These notes follow a nanobody, a single-domain antibody fragment, as its sequence was changed step by step against one target: the DICT domain-containing protein from Haloplanus aerogenes, or possibly one domain of it. Both chains are numbered sequentially from the first residue shown, so the nanobody numbers follow no antibody scheme.

Target sequence: MISRYIEQLAWQHESGRLRSSFQRLSRLDDERGTRDVYRTLGETDLNVHVYGVPDWLPPKTFPGVIHAGYHGEFRSSWFVVFHSEAADARTAALVAERVDTNEWEALWTFDDERVRAVNRYIERSL
Starting nanobody: QVQLQESGGGLVQAGGSLRLSCAASGTTSSIDFTGWYRQAPGKERELVAGINSGGTETYADSVKSRFTISRDNAKNTVYLQMNSLKPEDTAVYYCAAFVYDDDDEDYWGQGTQVTVSS

Structure prediction before any mutation:
């Protein structure tokens, strides 16, 4: 699973930026595996950013930056993006868009310039 | 499949109270979460209070102890009781209902204005 692999890359490196979307924020609390993964990521020096429609208010101890939004891209996009400036870091991005009910088109890359481009898109659009 | 109609907004003096109602129609048994959101001019829309199908309530820190969310299943209506209102509570208040299925659907009302005068 590419998304799990990217989260693992970030966790192993322990620094850099991880951006993850969840369509709805309550997935950070009601999916046990996800809750435990992001708690563990918060014990590192990573800059963790999470995105979704706000149907849940995270506790004040949540270790990441919450990006809440209401337009359709928050529900129809899925991304997991890890980037670090460190020379030994393996950067990666997964980006997926919903194209029909339960149908997603996905792209992933380990190319540093493409990962940077994905980060710039997220920053401008979300 | 779900339609929401808000009511109960209006003009009120600081310290006063209002009760907002969100009446749902359609396939209301599928609703997993109902929330009240507000948006003041020039501000982002924010979750104020919500209640899930199991009855768990959540509140923004800015409204804790002053606002109470409740649900009347017989009327398919969710209420927001707003006490001790402050001028900073002035906003358009929106009701939203979320259905957590394969597509995670959300439904929104048209909004109701709440204006708190000092």
């Amino acid at each position: 699973m590419i998304s799990r692999y990217i989260e693992q890359l970030a966790w192993q490196h322990e620094s850099g930026r991880l951006r993850s979307s969840f369509q709805r924020l309550s997935r950070l609390d009601d999916e046990r595996g996800t809750r435990d993964v992001y708690r563990t990521l918060g014990e590192t020096d990573l800059n963790v950013h999470v995105y979704g429609v706000p149907d849940w208010l995270p506790p004040k101890t949540f270790p990441g930056v919450i990006h809440a939004g209401y337009h359709g891209e928050f529900r129809s996009s899925w991304f997991v993006v890890f980037h670090s400036e460190a020379a030994d870091a393996r950067t990666a991005a997964l980006v997926a868009e919903r194209v029909d009910t339960n149908e997603w088109e996905a792209l992933w890359t380990f190319d540093d310039e493409r990962v940077r481009a994905v980060n710039r898109y997220i920053e401008r659009s979300l | 499949q779900v339609q929401l109609q808000e009511s109960g907004g209006g003009l009120v003096q600081a310290g006063g109270s209002l009760r907002l109602s969100c009446a749902a129609s359609g396939t209301t048994s599928s609703i997993d979460f109902t929330g009240w959101y507000r948006q003041a001019p020039g501000k982002e829309r924010e979750l104020v209070a919500g209640i899930n199908s199991g009855g768990t309530e959540t509140y923004a820190d800015s409204v804790k102890s002053r606002f109470t969310i409740s649900r009347d299943n017989a009327k398919n209506t969710v209420y927001l009781q707003m006490n001790s209102l402050k001028p900073e509570d002035t906003a358009v208040y929106y009701c939203a209902a979320f259905v957590y299925d394969d597509d995670d659907e959300d439904y929104w009302g048209q909004g109701t204005q709440v204006t708190v005068s000092s």

The starting design sat on a target surface with two characters. One part was greasy and exposed, formed by Val53, Pro54, Trp56, Leu57 and Tyr70, with Asp55 in its midst. The other was rich in positive charge, with Arg24, Arg27, Arg75 and Arg98. In the nanobody, Phe33 in CDR1 and Phe98 and Tyr100 in CDR3 gathered around Asp55, while the acidic CDR3 residues Asp102, Asp103, Asp104 and Asp106 reached Asn102 and the arginines. Framework residues Tyr37, Arg45 and Trp108 lay against Tyr70, Leu47 covered Leu57, and Asp61 paired with Lys60.

Every structure here was modelled, and every verdict on binding was computed from those models; nothing was measured, so whether any of these designs really binds is unknown. Each trial was compared with the working design, the version then being carried forward.

The first trial joined two CDR3 mutations, Phe98Tyr + Tyr100Leu. Phe98 rested against the target's Val53 and Asp55; Tyr100 lay against Arg24 and Asp55 and hydrogen-bonded to Asp55. The pair was predicted to weaken binding, and the starting design was kept. Neither new side chain could be placed reliably. Leucine has no hydroxyl to replace tyrosine's hydrogen bond, which may have contributed, but the two changes were not separated.

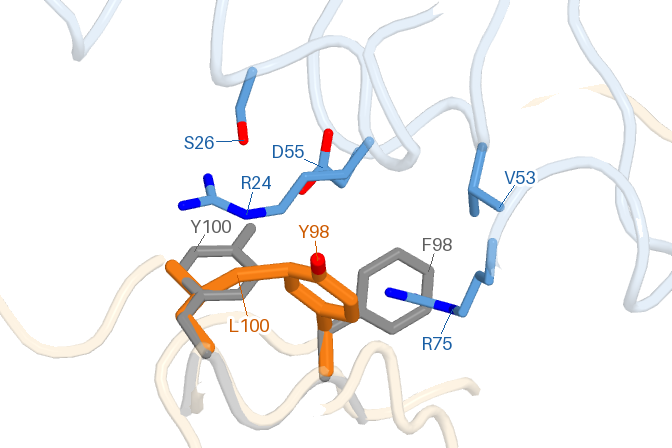
Phe98Tyr and Tyr100Leu, laid onto the earlier design's pose, with the old side chains in gray, the new ones in orange and the target's Arg24, Ser26, Val53, Asp55 and Arg75 in blue. The close-ups each come from a single predicted structure, whose polar contacts are dashed; the description keeps to bonds found in a majority of the models.

Next came Asp103Glu + Asp104Asn, further along CDR3. Asp103 formed a salt bridge and a backbone hydrogen bond with Arg98 and also bonded to Thr101. Asp104 formed salt bridges with Arg24 and Arg27, and its backbone bonded to Arg75. This pair, too, was predicted to weaken binding, and it was set aside. The model gave no dependable position for either residue. Asparagine carries no charge to pair with the arginines, a plausible cost here, though the glutamate could have mattered as well.

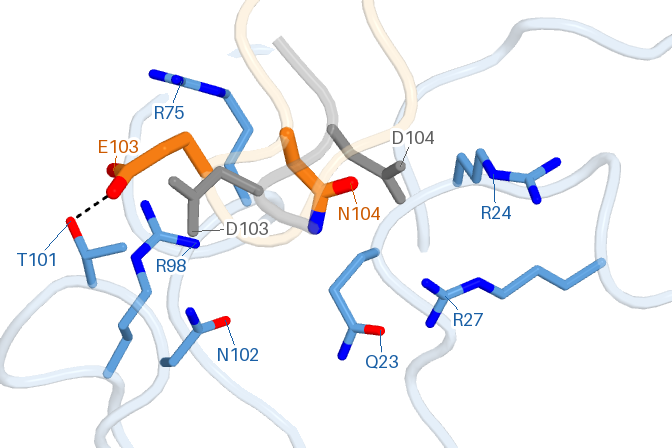
Asp103Glu and Asp104Asn beside the target's Gln23, Arg24, Arg27, Arg75, Arg98, Thr101 and Asn102.

The third trial was a single mutation in CDR1, Phe33His, at the residue that lay against Asp55. Binding was predicted to stay level, so Phe33 remained. His33 still rested on Asp55 and added a side-chain hydrogen bond to its backbone. Leu47 gained contact with Trp56, while Phe98 lost its contact with Asp55. Histidine is also a flat aromatic ring, which may be why the swap cost little.

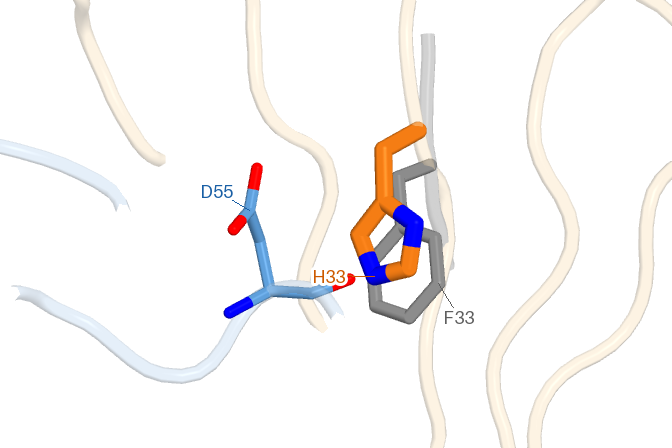
Phe33His beside the target's Asp55.

Asp103Glu was then tried alone. As before, Asp103 was engaged with Arg98 and Thr101. No real change in binding was predicted, and Asp103 stayed. Glu103 kept a hydrogen bond to Thr101 but lost those to Arg98 along with the salt bridge, and Asp104 let go of Arg24. The contacts do not explain why these losses cost so little. The result does suggest that, in the earlier pair, the trouble came from Asp104Asn or from the combination.

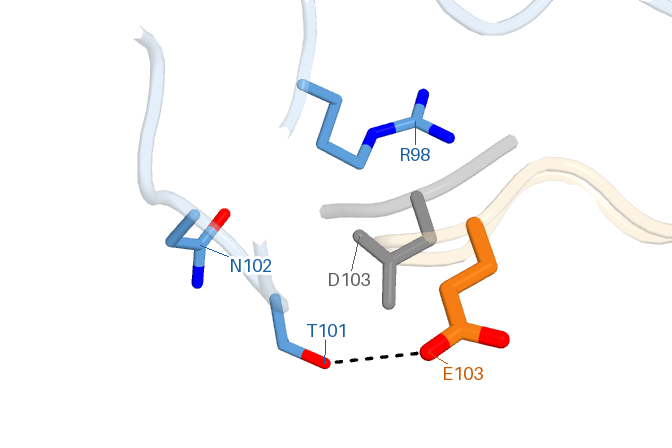
Asp103Glu beside the target's Arg98, Thr101 and Asn102.

Phe33Arg + Asp102Ala followed. Phe33 lay against Asp55, and Asp102 hydrogen-bonded to Asn102 of the target. Together they were predicted to strengthen binding, and both became part of the working design. Arg33 formed salt bridges with Asp30 and Asp55 and a hydrogen bond to Ser26, although it also sat near the like-charged Arg24. Ala102 bonded to Arg75 through its backbone, and the nanobody's Asp32 paired with Arg24. In exchange, Tyr100 lost its contacts with Arg24 and its hydrogen bond to Asp55. A positive side chain suits the two target aspartates, but the share owed to Asp102Ala is unknown.

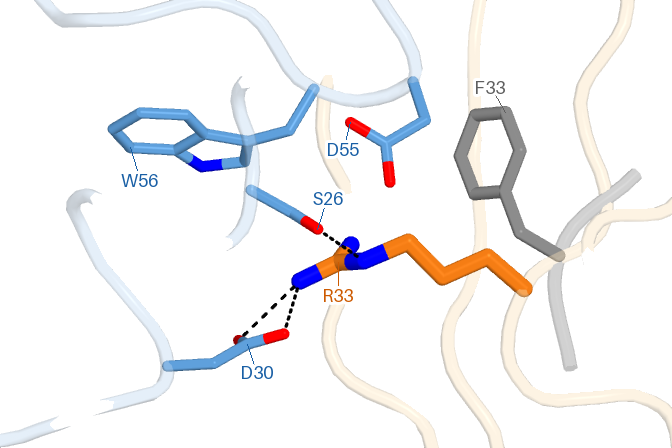
Phe33Arg beside the target's Ser26, Asp30, Asp55 and Trp56.

With Arg33 and Ala102 in place, the next trial was Asp32Trp + Arg33Tyr. Asp32 paired with Arg24 while sitting close to the like-charged Asp30; Arg33 made the contacts just described. Here a large loss of binding was predicted, and the working design stood. Neither aromatic residue settled into a trustworthy position. Replacing Asp32 removes a negative charge that suited Arg24, which is one possible reason, but the trial does not divide the blame.

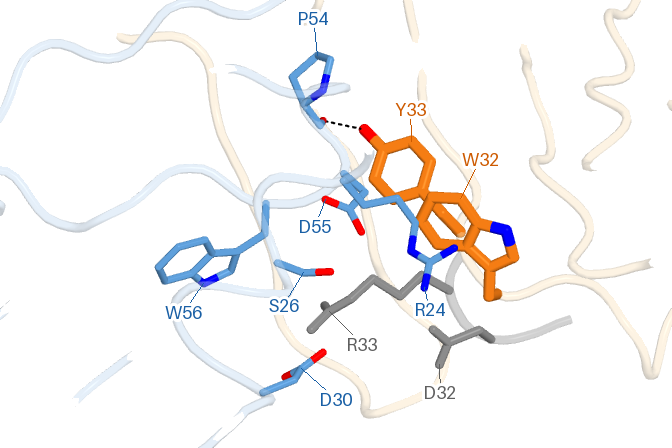
Asp32Trp and Arg33Tyr beside the target's Arg24, Ser26, Asp30, Pro54, Asp55 and Trp56.

A single CDR2 mutation, Thr58Gln, came next. Thr58 touched Trp56. The change was predicted to strengthen binding, and Gln58 was carried forward. Its side chain hydrogen-bonded to the backbone of Leu57 and lay against that residue, and Asp103 regained its backbone bond to Arg98. Glutamine is longer than threonine and has a polar amide at its end, which probably let it reach the Leu57 backbone. Because nothing else was altered, the gain belongs to this mutation.

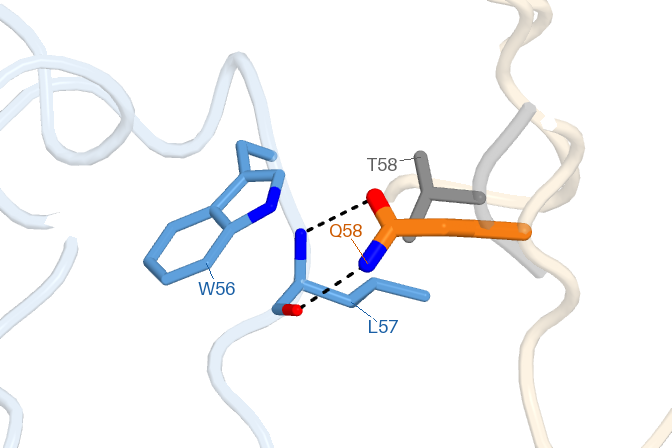
Thr58Gln beside the target's Trp56 and Leu57.

Then Gln58Ile + Ala102Tyr were tried together. Gln58 held Leu57 as described, and Ala102 bonded to Arg75 through its backbone. The pair was predicted to weaken binding greatly and was dropped. The model could not settle either side chain. Isoleucine cannot make glutamine's side-chain hydrogen bond, and tyrosine is far bulkier than alanine; either could have done harm.

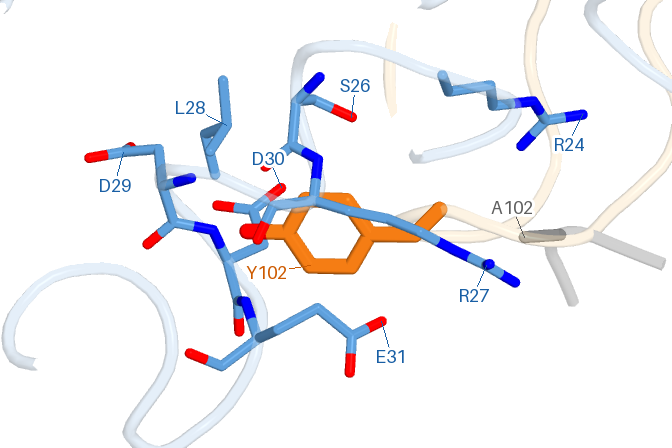
Ala102Tyr, laid onto the earlier design's pose, near the target's Arg24, Ser26, Arg27, Leu28, Asp29, Asp30 and Glu31.

Arg33Asn + Asp101Val was the next trial. In the current model Arg33 rested on Ser26 and Asp55, while Asp101 had only slight contact with Arg24 and Asn102. The two were predicted to weaken binding, and Arg33 and Asp101 were retained. Asn33 did hydrogen-bond to Asp55, both to its side chain and to its backbone, but Val99 and Ala102 lost backbone bonds to Arg24 and Arg75. Valine also removes a negative charge near Arg24, which may have counted, though the effects cannot be separated.

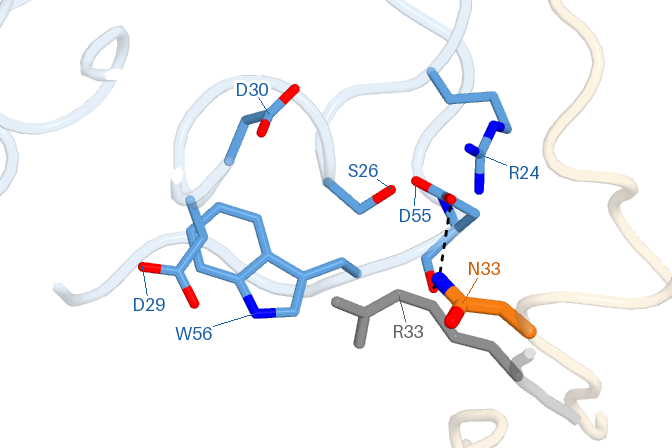
Arg33Asn beside the target's Arg24, Ser26, Asp29, Asp30, Asp55 and Trp56.

Asp103Glu + Asp104Lys returned to the acidic stretch. By now Asp103 and Asp104 met the target mainly through backbone hydrogen bonds, to Arg98 and Arg75 respectively. Predicted binding hardly moved, and neither mutation was adopted. Both backbone bonds survived, and Glu103 added a hydrogen bond to the target's Trp104. Backbone bonds depend less on side-chain identity, which may explain the tolerance, even of a lysine near arginines.

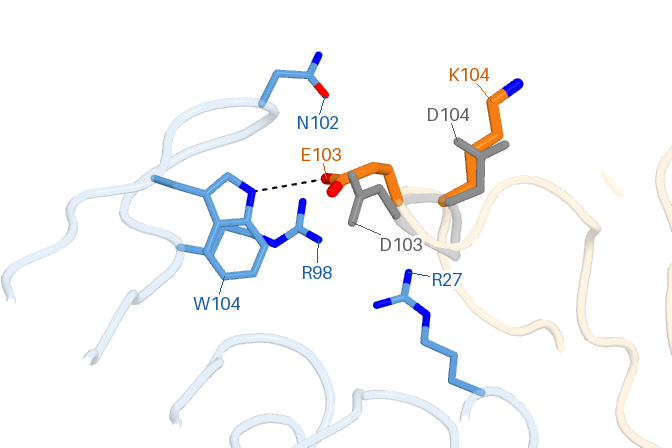
Asp103Glu and Asp104Lys beside the target's Arg27, Arg98, Asn102 and Trp104.

The same two positions were then changed to Asp103His + Asp104Asn, starting from those same backbone bonds. Again the prediction was essentially unchanged, and both aspartates stayed. His103 kept the backbone bond and used its side chain to bond to Arg98 and to the backbone of Thr101. Asn104 lay against Arg24 and bonded to Arg27, while Ala102 lost its bond to Arg75. These new polar contacts may have offset the lost negative charge.

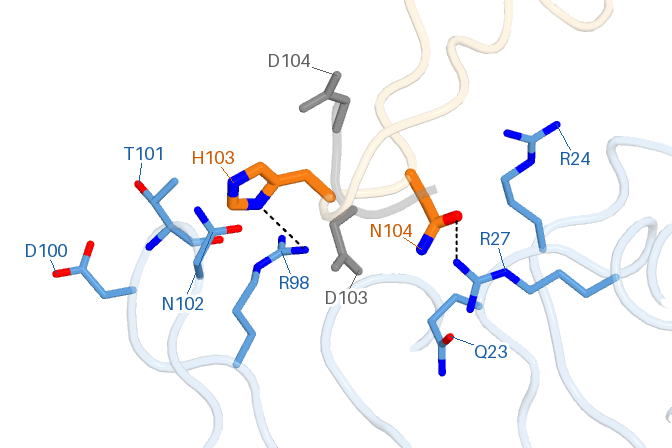
Asp103His and Asp104Asn beside the target's Gln23, Arg24, Arg27, Arg98, Asp100, Thr101 and Asn102.

Glu105Leu was tested alone, at a CDR3 residue that only grazed Arg75. Binding was predicted to be no different, and Glu105 remained. Leu105 had no lasting contact with the target. Ala102 and Asp104 lost their backbone bonds to Arg75, while Asp104 gained a salt bridge with Arg27. Glu105 had little contact to lose, which fits the neutral result.

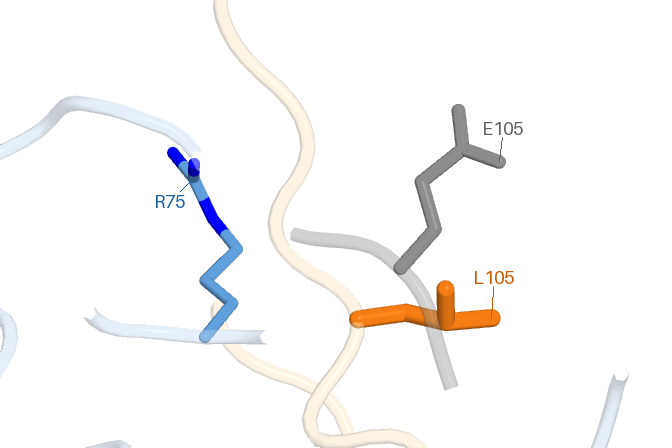
Glu105Leu beside the target's Arg75.

Arg33Phe + Glu105Thr came next. Arg33 lay against Ser26 and Asp55, and Glu105 still only grazed Arg75. The pair was predicted to strengthen binding, and both mutations were carried forward, which returned position 33 to its original phenylalanine. Phe33 rested on Asp55, Leu47 reached Asp55 too, and Tyr100 regained Arg24 and its hydrogen bond to Asp55. Thr105 had no steady contact. Without arginine competing for Asp55, Tyr100 may have been freer to engage it, but the contribution of Glu105Thr was not isolated.

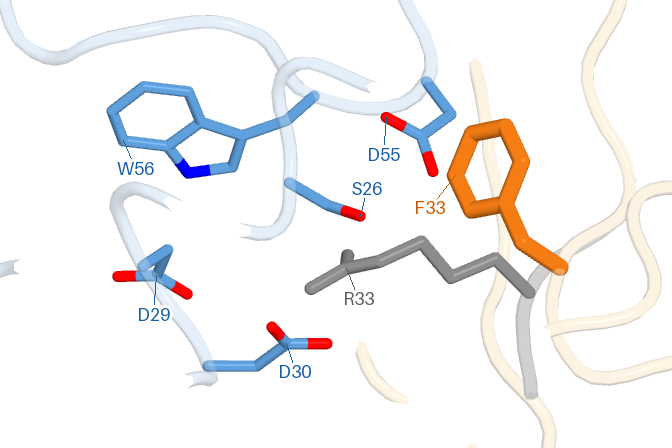
Arg33Phe beside the target's Ser26, Asp29, Asp30, Asp55 and Trp56.

In the trial after that, Gln58Tyr + Tyr100Asp, Gln58 covered Trp56 and hydrogen-bonded to the backbone of Leu57, while Tyr100 lay against Arg24 and Asp55 and bonded to Ser26 and Asp55. The combination was predicted to weaken binding and went no further. Tyr58 touched Trp56 and Leu57 but lost the hydrogen bond, and Asp100 held nothing steadily. An aspartate facing the target's Asp55 would meet like charge, a likely handicap, though Gln58Tyr may share the blame.

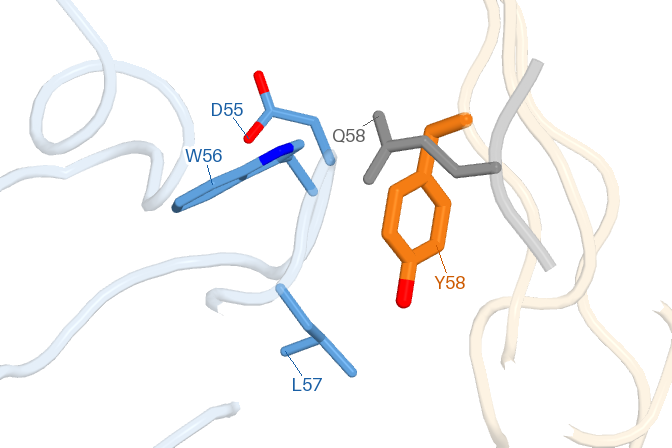
Gln58Tyr beside the target's Asp55, Trp56 and Leu57.

Phe33Gln + Phe98Ile changed two of the residues around Asp55: Phe33 rested on Asp55, and Phe98 on Val53 and Asp55. A large loss of binding was predicted, and both phenylalanines were kept. Neither replacement found a dependable position. Two aromatic surfaces disappeared at once, which may be the reason, but the trial cannot say which mattered more.

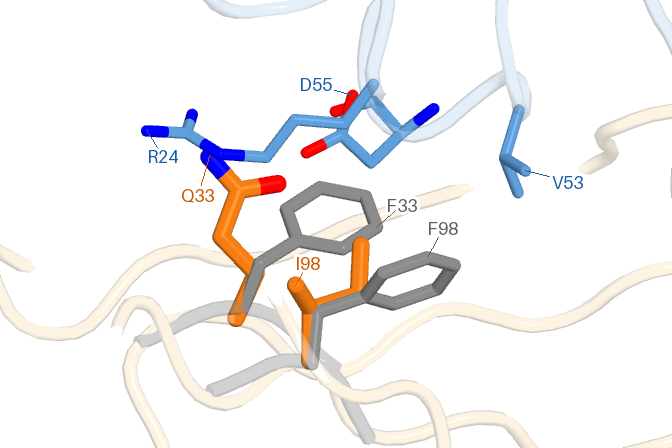
Phe33Gln and Phe98Ile, laid onto the earlier design's pose, beside the target's Arg24, Val53 and Asp55.

The trials ended there, leaving the design that gained Arg33Phe + Glu105Thr as the overall best. It differs from the start by Thr58Gln, Asp102Ala and Glu105Thr, and it is predicted to bind much more strongly, with moderate confidence in the modelled interface.

Final nanobody: QVQLQESGGGLVQAGGSLRLSCAASGTTSSIDFTGWYRQAPGKERELVAGINSGGTEQYADSVKSRFTISRDNAKNTVYLQMNSLKPEDTAVYYCAAFVYDADDTDYWGQGTQVTVSS

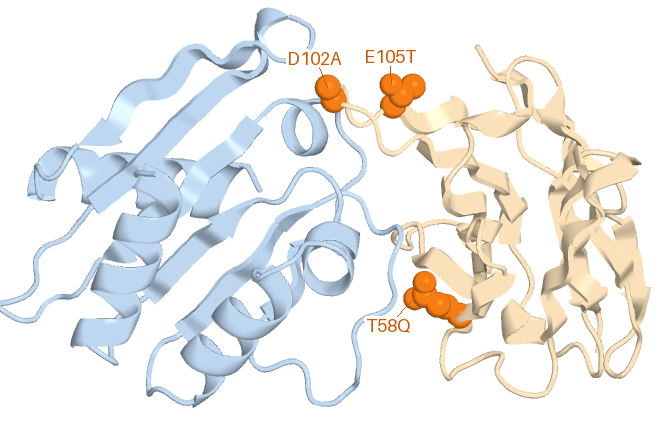
The whole final complex, with the target in pale blue, the nanobody in pale orange and the side chains that differ from the start as orange spheres.

What, then, does this target want from a binder? Around Asp55 and Val53, the predictions favor aromatic side chains: phenylalanine at 98 and tyrosine at 100, whose replacements appeared only in weakened pairs. Position 33 is more flexible. Phenylalanine, histidine and arginine all served, while asparagine, glutamine and tyrosine came in losing pairs, so an aromatic ring alone is no guarantee. At 58, the clearest lesson is a side chain long and polar enough to hydrogen-bond to the Leu57 backbone; isoleucine and tyrosine there are best avoided, with the caution that each was tested alongside another change.

Facing the arginines, acidic residues at 103 and 104 make sensible partners, yet several substitutions were neutral, so their value depends on the surrounding design. Small alanine at 102 and threonine at 105 arrived in strengthened pairs, without proof of their separate worth; bulky tyrosine at 102 looks risky. Tyr37, Arg45, Leu47, Asp61, Asp106 and Trp108 were never varied, so only their modelled contacts argue for keeping them. Above all, the predictions advise against placing negative charge beside Asp55 or stripping several aromatic contacts from it at once.